# Designing an antibody against a Reelin domain-containing protein

The surface this antibody covers is a patch of strands and loops, mixing hydrophobic and charged side chains, on a Reelin domain-containing protein from Entelegynae spiders. All structures and binding outcomes here are computed estimates, and none has been measured.

Target: MDAKNKLLVTALILLNSRVKGYPYGAPTDLCDTISPMRTQGLPLQINDAPYILLQTAISYKPGQVINVSIQRVNPDSTFEGFMVQAIDKISGRFVGRFLDADGLYLLDECSAVMQNDSKSKTNIQLAWVAPLSQRGDVIFRGTVIEKKTKYYEGLISRLESPR

Starting antibody Fv: VH: QVQLQQWGAGLLKPSETLSLTCAVYGGSVNDGFWSWIRQPPGKGLEWIGEIYGEIYTKYNPSLKSRVTMSVDTSKNQFSLKVSSVTAADTAVYFCARLDHEILGFDVWGKGTTVTVSS VL: QSVLTQPPSASGTPGQRVSISCSGSSSNIGLREVWWYQQLPGTAPKLLIFDNNQRPSGVPDRFSGSKSGTSASLAISGLRSEDEADYYCAASDNSLKAVVFGTGTKVTVL

In silico complex, binder last:
């Protein structure tokens, strides 16, 4: 069995437990390979990241709006690029849709959003809409880019403190 | 299953405002991404914009200055207005629902023909 | 100036295979999923293909989609008289910040 046929079978099996919309087989596993900006070298360790990703709720009902933010921990930090993706916590699939706004660039296929400019940023506020056909739990995965050689991948959202 | 019924004035003069309404049956207007899409005679489809509830709209940038969409929750309807129409706005106008899991327009109204004279 | 370009027509006899191309760019098909819509005369469009090659419930498996690079294709195998319609590809375009539709292809069954 050639590699193409193996990828086809593997992708079909994983579709029910994986990220939205990808049976194959396109080298553009677009959602796994796209970057909000050009980067070089290895990402910095996320434990030392001067940014946090916050969400206002974990559990979602059909059509529920959940707010998501990137906030800085260090008041001197600024970033030019970002990408945030919504993932169903149980299935690992991309889920729901971000609402568009100025300065945003939506990738609905990936349940993702990134910057639409290279302006210096200190925070980002996002709105996410849950799917209409299900309920579940959502997490958000983020990338923050200060510059080509200084960036942080694999930020995982935390529930924002109530009140 | 969700169904859409649409209506509005079919004949306009230049500079008038186009106004169309789409009623949602079998679901709530607040539980969906609703779009308007138009088709000029003998031509392809043009996406006009989308609305989600009373909190979010997005318009095709080529039309943004003239377009307003709104929801009427009490009537379970959404609507389109296009100001300052010209002959170029002559088209069949469709309302549609985007299923944002499959990212396709899976429910459509039957269309409303709008003619702008001259 | 159309963003997604399709041949204006295609034809075949019953039982044949017909293919329709859709040519785009890196700002749409190159990055985004492709949809196909069937529009029978005098009716609203109907979703035929989503996610490049997936069929909604009720769409026969003789309709298939594919995507390569900045181009997509719809194939109709076992062509039938009821397949005579206009077919449109669609994708989101990152530069235009809008959904864009192809120029349309009229399929004729001879």

Antibody residues carry the label VH or VL, and unlabelled residues belong to the target. Numbering runs sequentially along each chain.

Round 1. Is VH Tyr52→Leu, in CDR-H2, favourable for binding? Prediction: strongly unfavourable. The tyrosine hydrogen-bonds to the Gly63 backbone and rests against Val129. Leucine cannot make that bond, and the variant has no reliable modelled position on the target. The starting design seems to depend on the ring, its hydroxyl or both, and it stays unchanged.

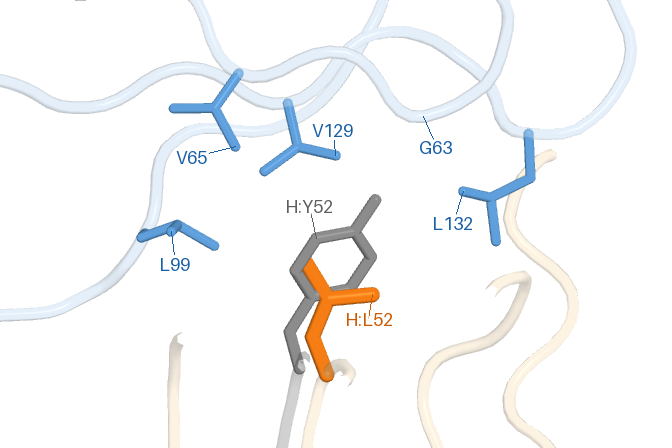
VH Tyr52→Leu near Gly63 and Val129, with the old side chain gray, the new one orange and target residues blue. Each close-up shows one of several predicted models, with close polar atoms joined by dashes; only those that persist from model to model count as bonds in the text.

Round 2. Does VH Glu101→His, in CDR-H3, hurt binding? Prediction: yes, binding suffers badly. The glutamate lies against Pro131 and hydrogen-bonds to Ser133, whereas histidine yields no convincing complex. A stiffer ring without the negative charge may be unable to reproduce those contacts, and glutamate stays.

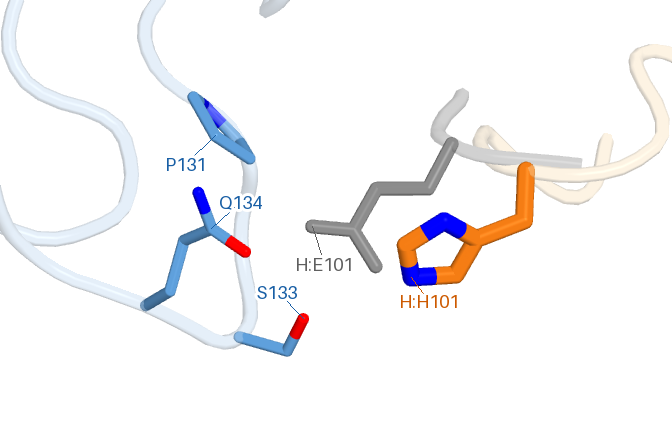
VH Glu101→His beside Pro131, Ser133 and Gln134.

Round 3. How does VH Asp31→Leu, in CDR-H1, compare with the best design so far? Prediction: likely much improved. The aspartate only grazes Leu132, while leucine settles against Gly63. Replacing a charge that is costly to shield from water plausibly suits this nonpolar spot. The substitution is carried forward.

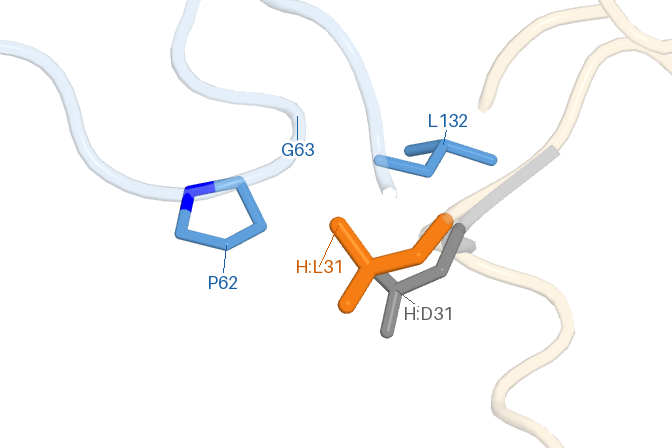
VH Asp31→Leu beside Pro62, Gly63 and Leu132.

Round 4. Is VH Phe33→Ser, in CDR-H1, favourable or unfavourable? Prediction: strongly unfavourable. The phenyl ring spans Arg97, Leu99 and Val129, and without it the antibody cannot be placed with confidence. Serine is probably too small and polar to cover this patch, so phenylalanine remains.

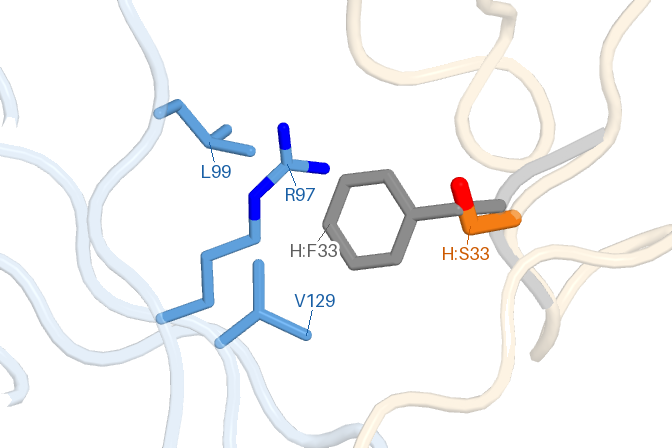
VH Phe33→Ser, overlaid on the earlier design's pose, near Arg97, Leu99 and Val129.

Round 5. Does VH Tyr56→His + VL Arg32→Tyr, in CDR-H2 and CDR-L1, hurt binding? Prediction: yes, severely. Beforehand, VH Tyr56 lies against Leu99 and Asp100, and VL Arg32 forms a salt bridge with Glu109. Afterwards there is no dependable pose. The pair shrinks a ring and removes a charge at once, so neither change can take the blame alone. Both are dropped.

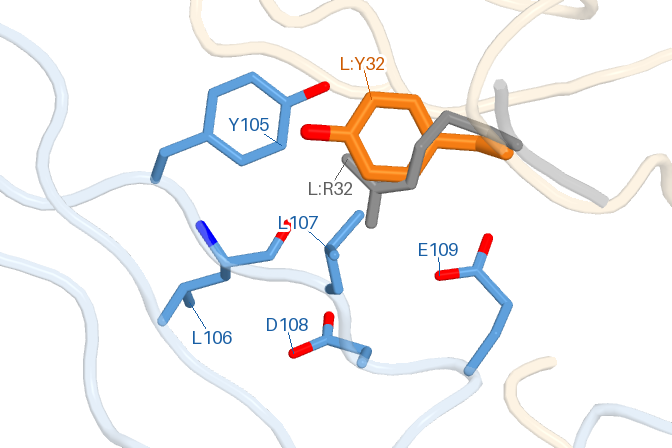
VL Arg32→Tyr, overlaid on the earlier design's pose, near Leu107 and Glu109.

Round 6. What should we expect from VH Tyr56→Leu? Prediction: binding is likely much impaired. The tyrosine covers Leu99 and Asp100, but the leucine variant finds no trustworthy pose. Hydrophobicity alone appears insufficient, perhaps because a branched side chain fits less well than a flat ring. Tyrosine stays.

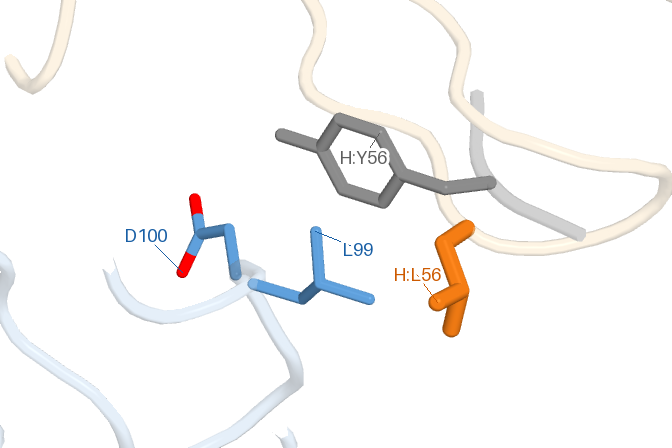
VH Tyr56→Leu beside Leu99 and Asp100.

Round 7. Is VH Tyr52→Phe + VH Tyr56→His favourable? Prediction: unfavourable. Phenylalanine still meets Val129 but lacks the hydroxyl that bonds to Gly63, and histidine still meets Leu99 and Asp100. Elsewhere, VH Leu31 leaves Gly63 and VL Arg32 gains contact with Leu107. The missing hydrogen bond may contribute, although the two substitutions are not separated here. Neither is kept.

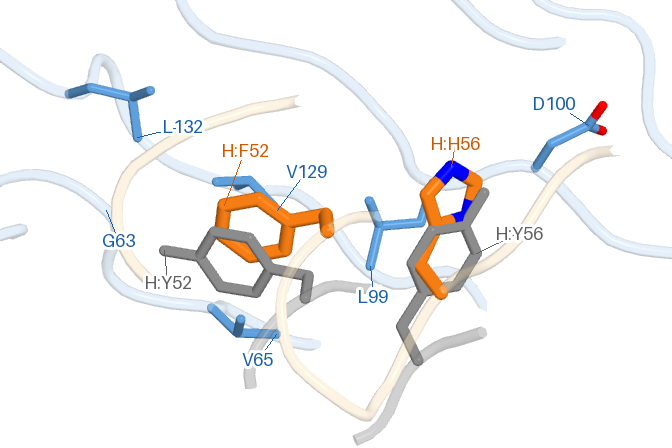
VH Tyr52→Phe + VH Tyr56→His near Gly63, Leu99, Asp100 and Val129.

Round 8. Does VH His100→Asp, in CDR-H3, hurt binding? Prediction: no, it helps. Histidine touches Gly96, Arg97, Pro131 and Leu132 and bonds to the Ala130 backbone. Aspartate instead sits against Leu132 and hydrogen-bonds to its backbone. VH Phe33 and VH Tyr52 now reach Leu132 too, and VH Tyr56 bonds to the backbone of target Asp100, while VH Leu31 loses Gly63 and VH Glu101 loses Pro131. The smaller residue may let its neighbours seat better, and it is carried forward.

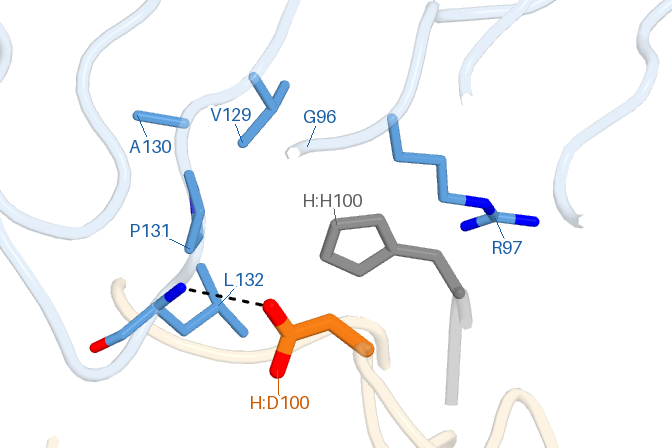
VH His100→Asp among Arg97, Ala130, Pro131 and Leu132.

Round 9. How does VL Glu33→Met + VL Asp51→Met, in CDR-L1 and CDR-L2, compare with the best design so far? Prediction: likely improved. VL Glu33 holds its negative charge close to Glu109. Methionine keeps the packing and backbone hydrogen bond there and adds Ala26 and Pro27. VL Asp51 has no steady partner, whereas VL Met51 meets Tyr22 and Tyr24, and VL Gln54 also gains Tyr24. Less repulsion and more nonpolar contact could both contribute. The pair is kept.

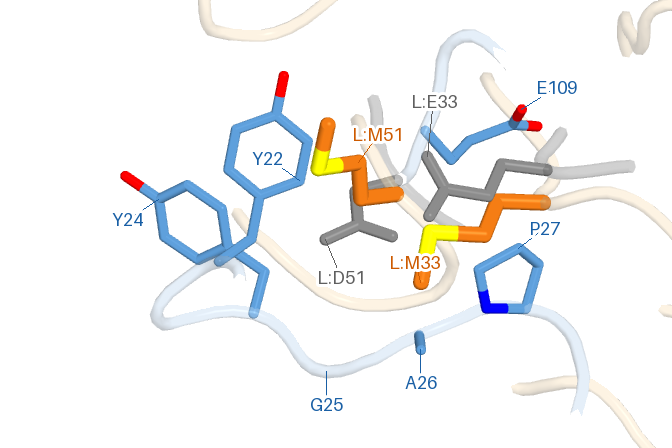
VL Glu33→Met + VL Asp51→Met near Tyr22, Tyr24, Ala26, Pro27 and Glu109.

Round 10. Is VH Leu98→Tyr, in CDR-H3, favourable or unfavourable? Prediction: neither; it looks neutral. Leucine scarcely reaches Arg97, while tyrosine leans on it and hydrogen-bonds to Asp108. The added contacts do not explain the unchanged result, and leucine stays.

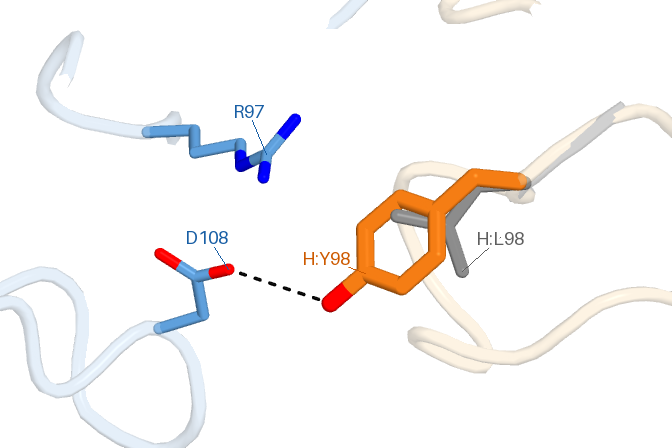
VH Leu98→Tyr beside Arg97 and Asp108.

Round 11. Does VL Asn94→Tyr + VL Lys97→Arg, in CDR-L3, hurt binding? Prediction: no, it is essentially neutral. Tyrosine stays against Tyr105 but trades the asparagine's hydrogen bond there for packing and a bond at Asn116. Arginine repeats lysine's salt bridge to Asp100 and bond to the Leu104 backbone. VH Tyr56 loses its hydrogen bond, and VL Met51 loses Tyr22. Gains and losses may cancel, and the pair is left out.

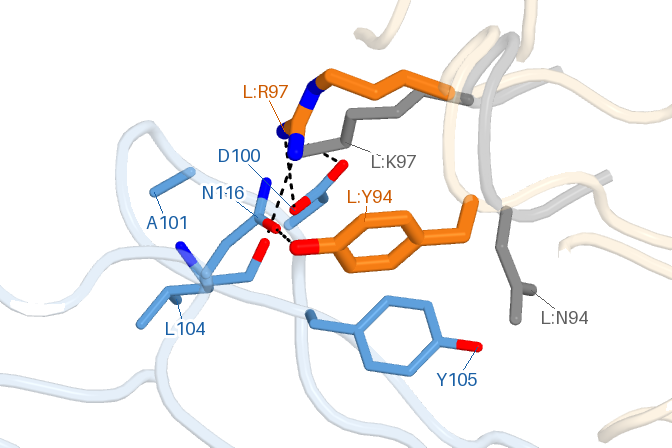
VL Asn94→Tyr + VL Lys97→Arg near Asp100, Leu104, Tyr105 and Asn116.

Round 12. What should we expect from VL Arg32→Leu? Prediction: likely comparable binding. Leucine preserves the packing against Leu107 and Glu109 but gives up the Glu109 salt bridge and a hydrogen bond to the Leu106 backbone. Those polar links seem to add little overall, perhaps because water competes for them. Arginine is retained.

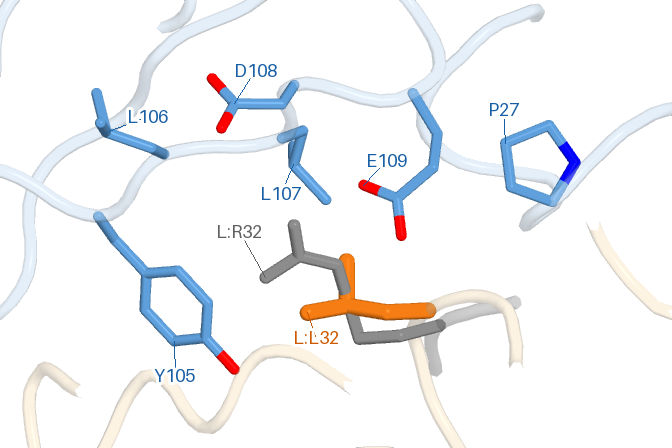
VL Arg32→Leu beside Leu106, Leu107 and Glu109.

Round 13. Is VL Met33→Arg favourable or unfavourable? Prediction: neither. Arginine keeps the Glu109 contacts and exchanges packing on Ala26 and Pro27 for a salt bridge with Asp29, while VL Met51 slips off Tyr22. This position apparently accepts either of these long, nonacidic side chains. Methionine stays.

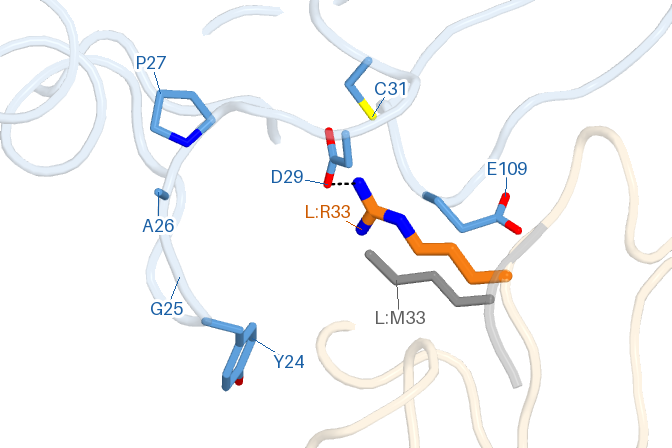
VL Met33→Arg near Ala26, Pro27, Asp29 and Glu109.

Round 14. Does VH Phe33→Lys hurt binding? Prediction: yes, greatly. The ring contacts Arg97, Leu99, Val129 and Leu132, whereas lysine merely brushes Leu132. At target Asp100, VH Tyr56 also loses its hydrogen bond and VH Lys58 its packing. As with serine, lost hydrophobic cover is the likely cause, and a positive charge near Arg97 may add to it. Phenylalanine stays.

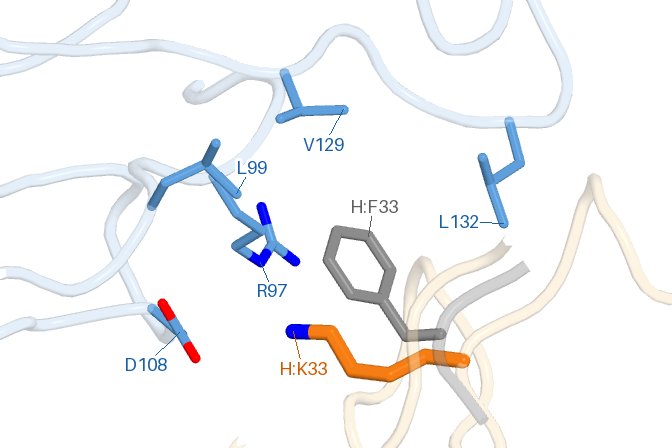
VH Phe33→Lys among Arg97, Leu99, Val129 and Leu132.

Round 15. How does VL Asn94→Ser compare with the best design so far? Prediction: likely comparable. Serine still touches Tyr105 without the asparagine's hydrogen bond, and VH Ile102 picks up Tyr24. That bond appears dispensable, but with no advantage the substitution is not kept.

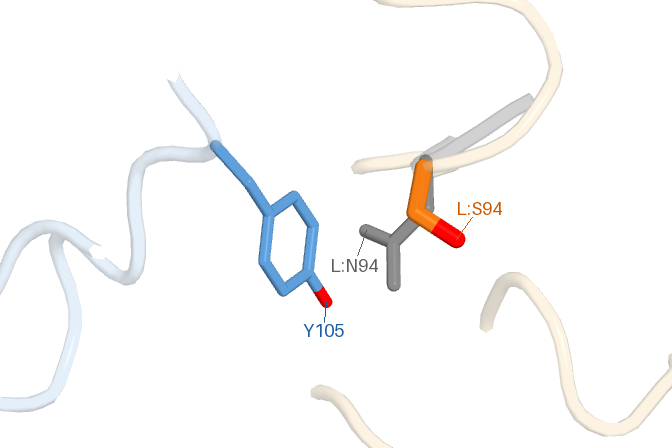
VL Asn94→Ser beside Tyr105.

Round 16. Is VH Glu101→Met favourable or unfavourable? Prediction: it looks neutral. By now the glutamate only skims Tyr22 and Tyr24, and methionine makes a backbone hydrogen bond to Tyr22. Unlike in round 2, the glutamate has no contacts with Pro131 or Ser133 to lose, which may explain the tolerance. The design is unchanged.

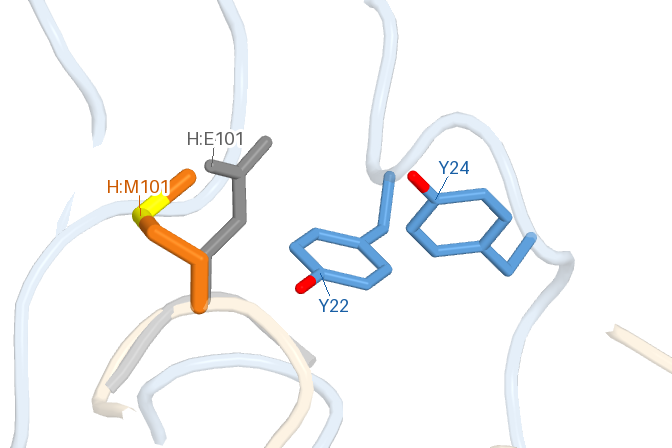
VH Glu101→Met beside Tyr22 and Tyr24.

Round 17. Does VH Tyr52→Leu hurt binding when made on the best design so far? Prediction: no, it is essentially neutral. Leucine keeps Val129 but loses Leu132 and Gly63, including the hydrogen bond, and VH Phe33 loses Leu99 and Val129. These losses do not explain the result. The contrast with round 1 suggests that the substitutions adopted since then make the interface less dependent on this tyrosine, which is nevertheless retained.

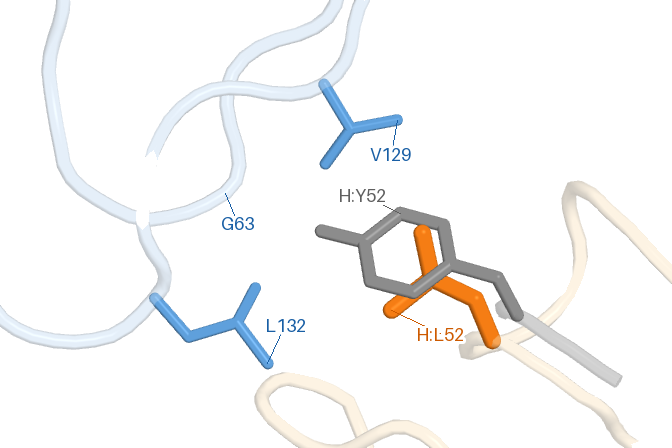
VH Tyr52→Leu beside Gly63, Val129 and Leu132.

The best design overall comes from round 9 and carries VH Asp31→Leu + VH His100→Asp + VL Glu33→Met + VL Asp51→Met. It is predicted to bind far better than the start, with a confidently modelled interface.

Final design: VH: QVQLQQWGAGLLKPSETLSLTCAVYGGSVNLGFWSWIRQPPGKGLEWIGEIYGEIYTKYNPSLKSRVTMSVDTSKNQFSLKVSSVTAADTAVYFCARLDDEILGFDVWGKGTTVTVSS VL: QSVLTQPPSASGTPGQRVSISCSGSSSNIGLRMVWWYQQLPGTAPKLLIFMNNQRPSGVPDRFSGSKSGTSASLAISGLRSEDEADYYCAASDNSLKAVVFGTGTKVTVL

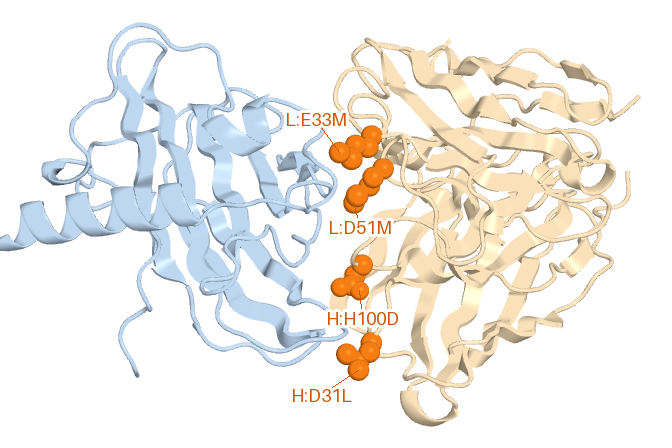
The final complex, with the target pale blue, the antibody pale orange and side chains that differ from the start as orange spheres.

What does this target want from a binder? The predictions favour an aromatic core, with VH Phe33 over Arg97, Leu99, Val129 and Leu132, and VH Tyr56 against Leu99 and Asp100. VH Tyr52 is the safest choice beside Gly63, although the final design tolerates leucine. They also favour a small hydrogen-bond acceptor, VH Asp100, at the Leu132 backbone, and nonpolar VH Leu31, even though its Gly63 contact does not persist. On VL, methionines at positions 33 and 51 are together preferred to acids along the loop from Tyr22 to Pro27.

Modelled salt bridges surround this core, from VH Glu50 to Arg97 and from VH Lys58 and VL Lys97 to Asp100, though no round removes those charges. VH positions 98 and 101 and VL positions 32 and 94 show some latitude in the final design. The predictions argue against serine or lysine in place of VH Phe33, leucine in place of VH Tyr56, and assuming that a substitution behaves the same once the rest of the interface has changed.